A nanobody against a HicB family antitoxin

A glutamine sits on a strand of the target, offering hydrogen bonds through both its side-chain amide and its backbone. Beside it lie a loop and a helical face of mixed hydrophobic and charged residues. The target is a type II toxin-antitoxin system HicB family antitoxin from Euryarchaeota, possibly a single domain of it, and the binder is a nanobody. All structures and binding effects here are predicted by computation, not measured in a laboratory.

Target: MPEVLLNLKIEKLEEGGYLATSEELQGLVAQGRTIAETLEIAQDVARKLIESYQEHGDPLPFDLSETEANTKYSVKIPVGVV

Starting binder: QVQLVESGGGLVQAGGSLRLSCAASGSEDSFYLIGWYRQAPGKQRELVAAIVLDTITVYADSVKGRFTLSRDNAKNTVYLQMNSLKPEDTAVYYCNVVDDTVYWGQGTQVTVSS

This is the structural model for those sequences.
Amino acid sequence: MPEVLLNLKIEKLEEGGYLATSEELQGLVAQGRTIAETLEIAQDVARKLIESYQEHGDPLPFDLSETEANTKYSVKIPVGVV
Amino acid sequence: QVQLVESGGGLVQAGGSLRLSCAASGSEDSFYLIGWYRQAPGKQRELVAAIVLDTITVYADSVKGRFTLSRDNAKNTVYLQMNSLKPEDTAVYYCNVVDDTVYWGQGTQVTVSS
């Protein structure tokens, strides 16, 4: 299954927790207790939105093309430590 | 299965106000997200305002201070009070629920004339 890479903006909330939004997928809103949880929820919500937009014929802001071989990415991941 | 019914759209002059309502039926007691999206022709649907996990209300930057989302706790109904309307607010407004899947209402047209 092809993947789409989205840039997320993650904001730490005053009440605690994190809010994720995306400029590319303007309908995406996800909230979790940690950055890791927020990313997981954001992936799930984004998938649901994209599927819904495709079902309704709504435009998507990105291509669903497969990634070429030998493409390299650099990412930061949240790691929980004691 | 969730059914969403919007009402309250229409034609209004710039600077005016409208109040949208959305009634949810056939639903569970809780949603991950309930709120309003809008879509102008040729654009993607964008978030306007939503209540997330029944705890946080999120607004698009373009509507902050002008729009207010509220919910009737006794009913599965949300309201969008839209004040100081601008022509760029013209769009089809959709009620939205996100749970195990995404549910949309039929949409209600809001047209703001200058």

That glutamine is the target's Gln31. Numbering runs sequentially along each chain and follows no antibody scheme. Every edit is made in the binder, and each variant is built on and compared with the incumbent, the best design so far.

In CDR1, the binder's Tyr32 hydrogen-bonds to the backbone of target Gln31 and rests against Ile41 and Val45 on the helix. Could changing tyrosine 32 to arginine cost the binder some of its grip?

Prediction: Yes, the grip loosens. The variant has no reliably modelled binding position. A flexible, charged side chain probably suits this hydrophobic patch poorly.

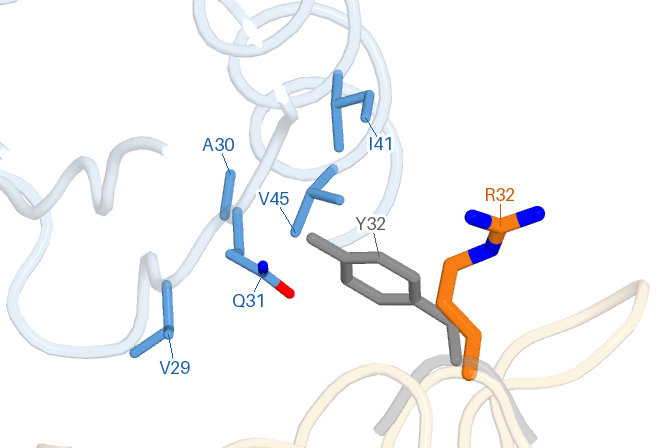
Tyrosine 32 to arginine, laid onto the earlier pose near target Gln31, Ile41 and Val45, with the old side chain gray, the new one orange and target residues blue. Dashes in these pictures mark polar contacts in a single prediction; the text counts only contacts that most of the models share.

In CDR2, Leu53 grazes target Gln31, while Ile56 leans on target Leu13 and Gln31. Is changing leucine 53 to phenylalanine and isoleucine 56 to tryptophan likely to harm binding?

Prediction: Yes, likely harmful. No convincing complex emerges. The large rings may crowd the strand, though neither edit can be blamed alone.

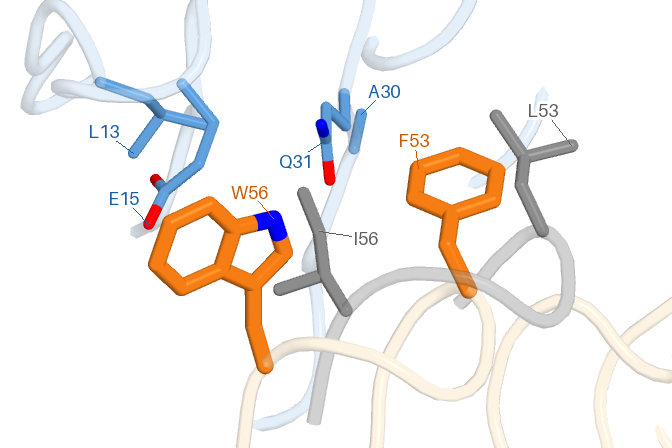
Leucine 53 to phenylalanine and isoleucine 56 to tryptophan, near target Leu13 and Gln31.

What impact does isoleucine 56 to valine, shortening the side chain against target Leu13 and Gln31, have on binding strength?

Prediction: Binding strength is essentially unaffected. Valine only skims those residues, suggesting that isoleucine's extra packing contributes little. The incumbent stays.

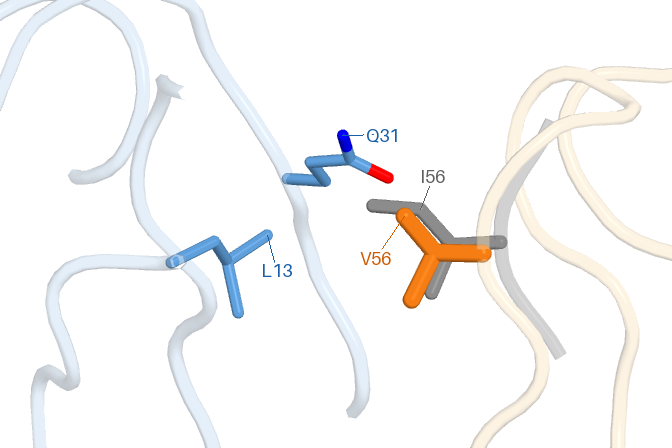
Isoleucine 56 to valine, beside target Leu13 and Gln31.

Tyrosine 32 to phenylalanine removes the hydroxyl from the ring lying by target Gln31, Ile41 and Val45. It comes with valine 52 to serine, at a CDR2 position that brushes target Val29 and Gln31. Is this a stronger binder, a weaker binder, or no change?

Prediction: No real change. Phe32 keeps no steady contact and the binder's Gln39 and Gln44 lose hydrogen bonds, but its Ser52 gains one to target Gln31. Gains and losses may cancel, and neither edit is kept.

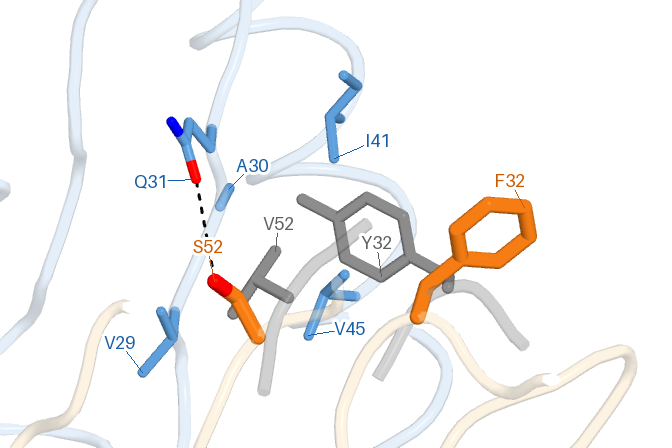
Tyrosine 32 to phenylalanine and valine 52 to serine, with target Val29, Gln31, Ile41 and Val45.

In CDR3, the backbone of Asp99 hydrogen-bonds to target Lys48, and Val102 sits against target Lys48 and Ser52. How do aspartate 99 to glutamate and valine 102 to proline affect the thermodynamic favourability of binding?

Prediction: It goes down. The binder's placement becomes uncertain. Proline restricts the backbone and could distort CDR3, but its effect is not separated from glutamate's.

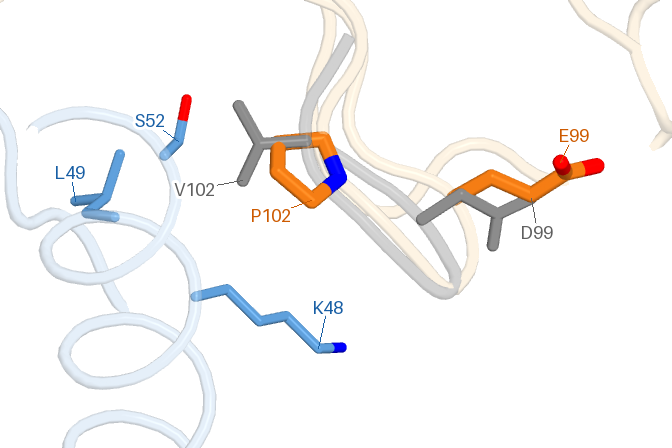
Aspartate 99 to glutamate and valine 102 to proline, laid onto the earlier pose by target Lys48, Leu49 and Ser52.

Could tyrosine 32 to leucine, putting an aliphatic side chain where the ring meets target Gln31, Ile41 and Val45, cost some grip?

Prediction: Yes, the grip weakens. No dependable pose is found. Hydrophobicity alone seems insufficient here, so the ring's shape or reach may matter.

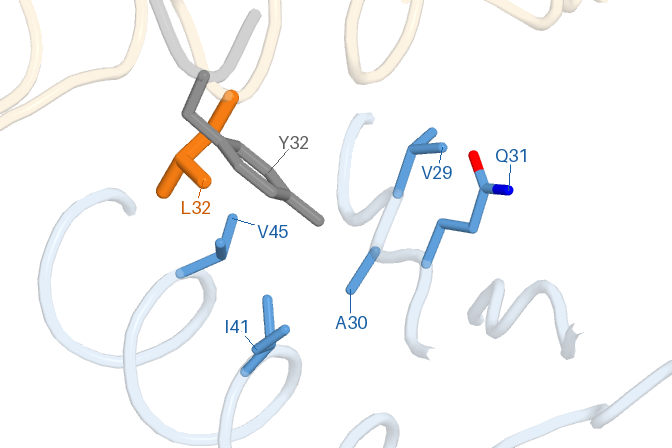
Tyrosine 32 to leucine, near target Gln31, Ile41 and Val45.

Is tyrosine 32 to serine, which keeps a hydroxyl at that same spot, likely to be harmful?

Prediction: Yes, likely harmful. Again the complex is poorly defined. Serine is probably too short to span the target's strand and helix as tyrosine does.

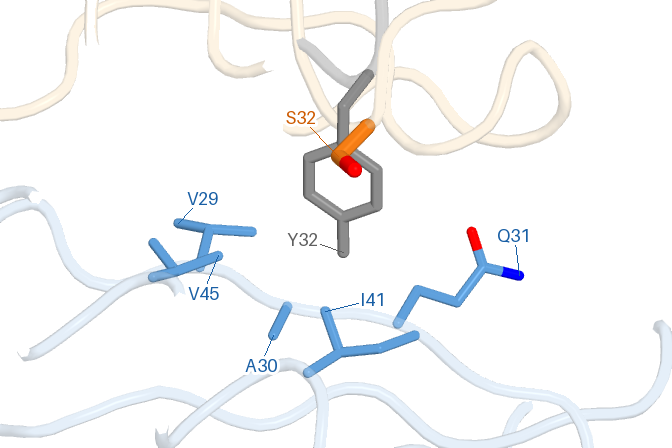
Tyrosine 32 to serine, near target Gln31, Ile41 and Val45.

The binder's Leu53 makes only glancing contact with target Gln31. What does leucine 53 to asparagine do to binding strength?

Prediction: Binding strength increases. Asn53 hydrogen-bonds to the backbone and side chain of Gln31, and the binder's Val102 now also meets target Leu49. An amide plausibly suits this polar spot better than a hydrocarbon of similar size. This variant becomes the incumbent.

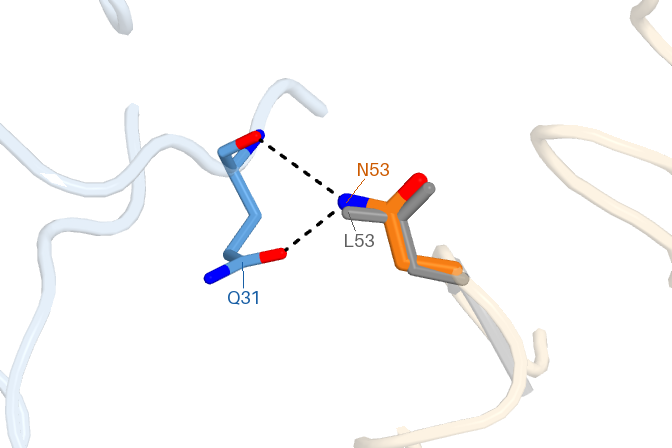
Leucine 53 to asparagine, beside target Gln31.

The binder's Val58 in CDR2 rests on target Leu19, and Asp100 in CDR3 hardly reaches target Lys48. Where do valine 58 to phenylalanine and aspartate 100 to glutamate belong: stronger, weaker, or no change?

Prediction: No appreciable change. Phe58 spreads over target Leu19, Thr21 and Val29, while Glu100 stays marginal. The wider contact brings no evident reward, and the incumbent stands.

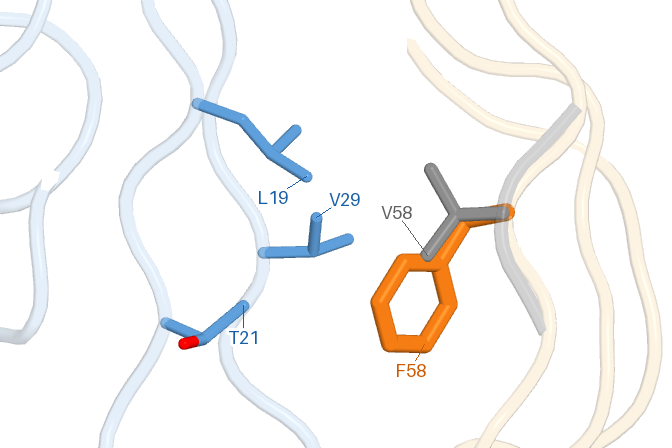
Valine 58 to phenylalanine, with target Leu19, Thr21 and Val29.

The binder's Asn53 is hydrogen-bonded to target Gln31, and Thr101 in CDR3 skims target Lys48. How is the favourability of binding affected by asparagine 53 to glutamine with threonine 101 to tyrosine?

Prediction: It is about the same. Gln53 merely brushes Gln31, and Tyr101 finds no lasting partner. The contacts do not explain why losing the hydrogen bonds costs so little; shedding leucine may have been part of the earlier gain. Asn53 stays.

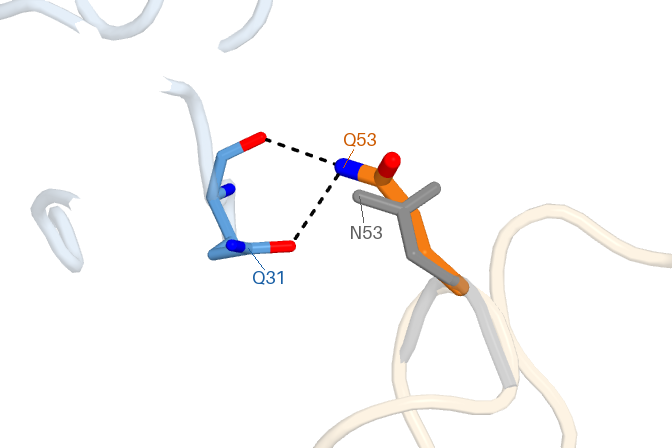
Asparagine 53 to glutamine, beside target Gln31.

Tyr32 still bridges target Gln31, Ile41 and Val45, and Asp100 sits at the fringe of target Lys48. Could tyrosine 32 to aspartate with aspartate 100 to tyrosine cost some grip?

Prediction: Yes, the grip slackens. The variant has no trustworthy pose. Earlier results make a short, charged residue at 32 the likelier culprit, though the edits are not separated.

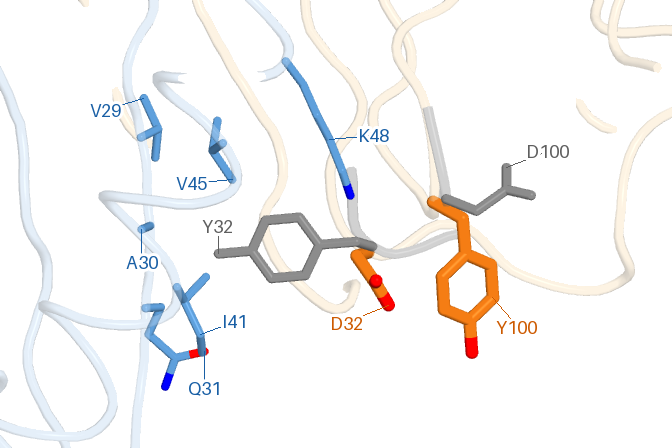
Tyrosine 32 to aspartate and aspartate 100 to tyrosine, near target Gln31, Ile41, Val45 and Lys48.

Thr55 in CDR2 lightly touches target Gln31, and Val102 nestles against target Lys48, Leu49 and Ser52. Is threonine 55 to glycine with valine 102 to methionine likely to be harmful?

Prediction: Yes, likely harmful. Gly55 holds no steady contact, Met102 gives up target Ser52, and the binder's Trp104 slips off target Tyr53. Methionine may fit the helix less snugly, or glycine may loosen CDR2.

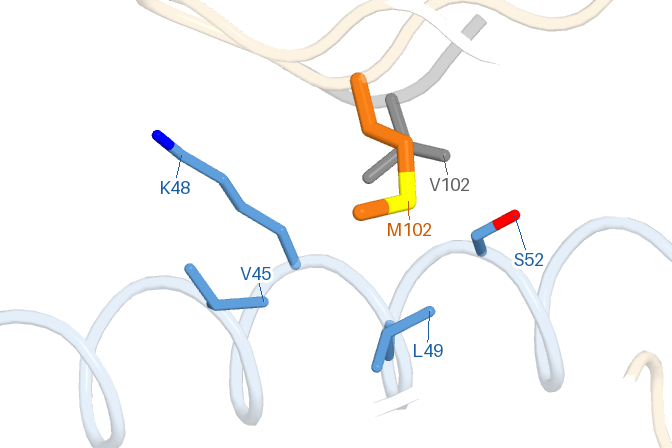
Valine 102 to methionine, with target Lys48, Leu49 and Ser52.

The binder's Val52 just brushes target Val29 and Gln31. What is the impact of valine 52 to asparagine on binding strength?

Prediction: Binding strength increases. Asn52 hydrogen-bonds to Gln31, probably giving that amide a better partner than valine. The framework shifts too: binder Leu47 settles on target Gln26 and Gly27, while binder Tyr37 and Gln39 lose hydrogen bonds. This is the new incumbent.

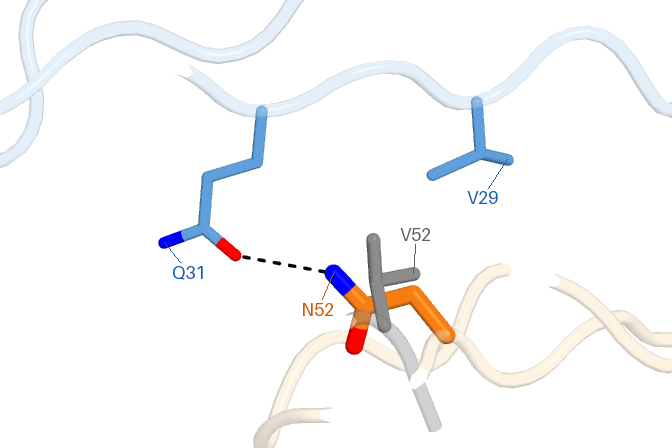
Valine 52 to asparagine, with target Val29 and Gln31.

Asp54 in CDR2 grazes target Gln31, and the binder's Val58 now rests on target Val29. Do aspartate 54 to arginine and valine 58 to leucine give a stronger binder, a weaker one, or no change?

Prediction: A stronger binder. Arg54 lies against Gln31, Leu58 keeps the Val29 contact, and the binder's Thr55 now hydrogen-bonds to Gln31 through backbone and side chain. CDR2 seems to sit more closely on the strand. The edits share the credit, and both are carried forward.

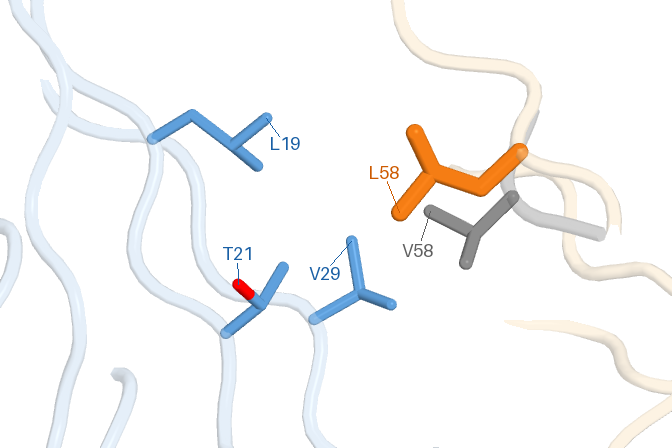
Valine 58 to leucine, with target Leu19, Thr21 and Val29.

Leu33 in CDR1 presses on target Val29, while Asp100 remains barely within reach of target Lys48. How do leucine 33 to serine and aspartate 100 to glycine affect the favourability of binding?

Prediction: It goes down sharply. No credible binding arrangement remains. Serine may leave a gap over Val29, and glycine may make CDR3 too flexible; either could be responsible.

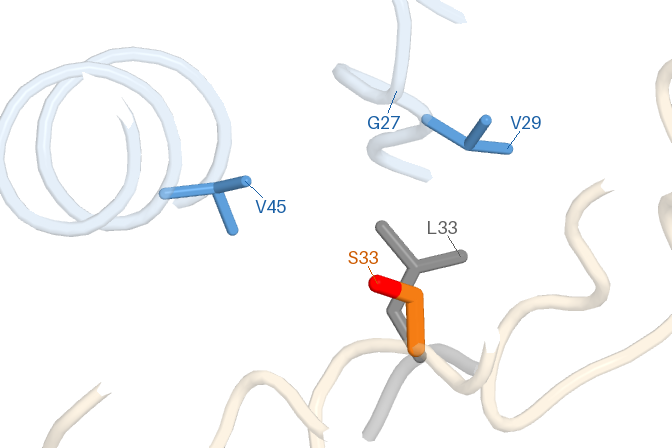
Leucine 33 to serine, near target Gly27, Val29 and Val45.

With Leu33 on target Val29 and Ile56 now on target Leu19 and Gln31, could leucine 33 to glutamine and isoleucine 56 to phenylalanine cost some grip?

Prediction: No, the grip tightens. Gln33 still covers Val29 and adds hydrogen bonds to the backbone of target Gly27 and Val29. Phe56 lies over Leu19 and Val29, with its backbone bonded to Gln31, and the binder's Tyr32 gains a hydrogen bond to target Asp44. Glutamine apparently offers both reach and polarity, while the ring covers hydrophobic surface. Neither edit is tested alone, and both enter the incumbent.

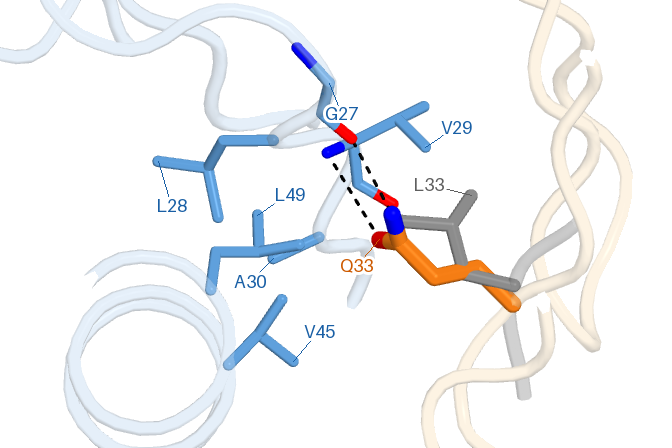
Leucine 33 to glutamine, with target Gly27, Leu28, Val29 and Ala30.

Ala50 in CDR2 lies just within touch of target Gly27 and Val29, and Phe56 engages target Leu19, Val29 and Gln31. Is alanine 50 to threonine with phenylalanine 56 to leucine likely to be harmful?

Prediction: Yes, likely very harmful. Leu56 retains only Leu19, Thr50 adds nothing, and the binder's Gln33 and Asn52 lose their hydrogen bonds to the Val29 backbone. Threonine's bulk, the missing ring, or both may unseat the neighbouring residues.

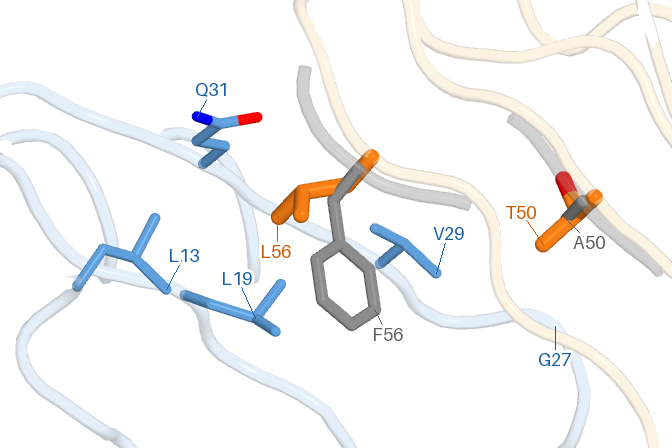
Alanine 50 to threonine and phenylalanine 56 to leucine, with target Leu19, Gly27, Val29 and Gln31.

What impact does phenylalanine 56 to histidine, changing the ring that meets target Leu19, Val29 and Gln31, have on binding strength?

Prediction: Binding strength is largely unaffected. His56 reproduces the packing and the backbone hydrogen bond, suggesting that a modest flat ring serves even when polar. Phe56 is retained.

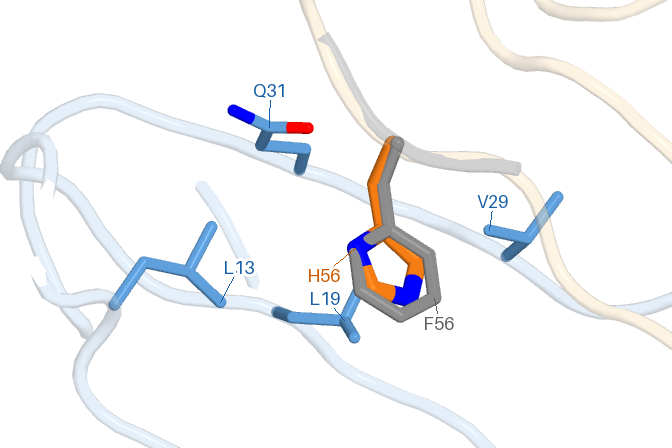
Phenylalanine 56 to histidine, with target Leu19, Val29 and Gln31.

Valine 102 to threonine swaps a methyl for a hydroxyl against target Lys48, Leu49 and Ser52. Stronger binder, weaker binder, or no change?

Prediction: A much weaker binder. Thr102 hydrogen-bonds to the Lys48 backbone and still touches Ser52, but no longer packs against Lys48 or Leu49. The binder's Tyr37 and Arg45 also lose packing on target Tyr53 and Asp58. Since the shape hardly changes, valine's nonpolar surface is probably what matters.

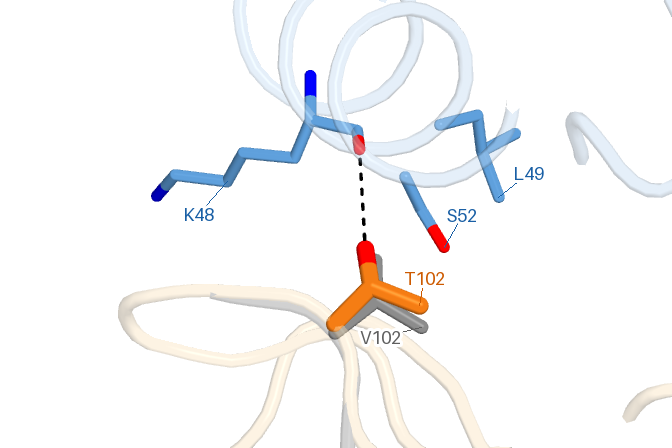
Valine 102 to threonine, with target Lys48, Leu49 and Ser52.

The best design overall is the incumbent carrying Gln33, Asn52, Asn53, Arg54, Phe56 and Leu58. It is predicted to bind far better than the start, with a confidently modelled interface.

Final binder: QVQLVESGGGLVQAGGSLRLSCAASGSEDSFYQIGWYRQAPGKQRELVAAINNRTFTLYADSVKGRFTLSRDNAKNTVYLQMNSLKPEDTAVYYCNVVDDTVYWGQGTQVTVSS

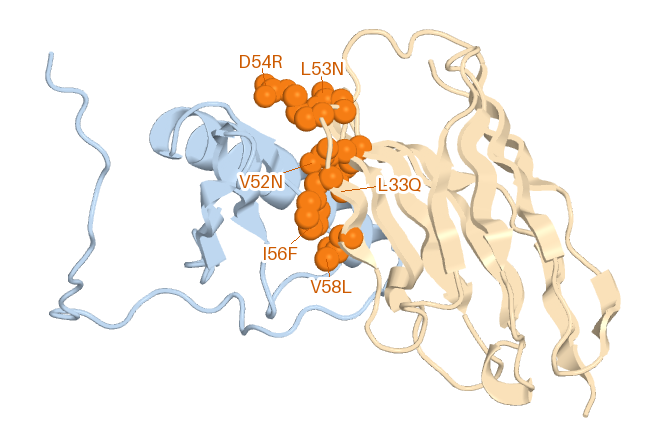
The final complex, with the target pale blue, the binder pale orange and side chains that differ from the start as orange spheres.

What, then, does this target want? Along its stretch from Gly27 to Gln31, the predictions favor hydrogen-bonding partners: binder Gln33 for the backbone, and Asn52 and Thr55 for Gln31, with Arg54 alongside. They also favor an amide over leucine at binder position 53, although Asn53 has no clear contact in the final complex. Over target Leu19 and Val29 they favor phenylalanine or histidine at position 56, with Leu58 nearby.

On the helical face, the predictions favor keeping binder Tyr32 against target Ile41, Asp44 and Val45, and the compact, nonpolar Val102 against target Lys48, Leu49 and Ser52. The framework completes the modelled interface: Arg45 forms a salt bridge with target Asp58, while Tyr37 and Trp104 hydrogen-bond to target Tyr53 and Ser52.

The predictions argue against non-aromatic residues at binder position 32 and threonine at 102. Less certainly, because they come paired with other edits, they disfavor proline or methionine at 102, serine at 33, threonine at 50, and tryptophan or leucine at 56.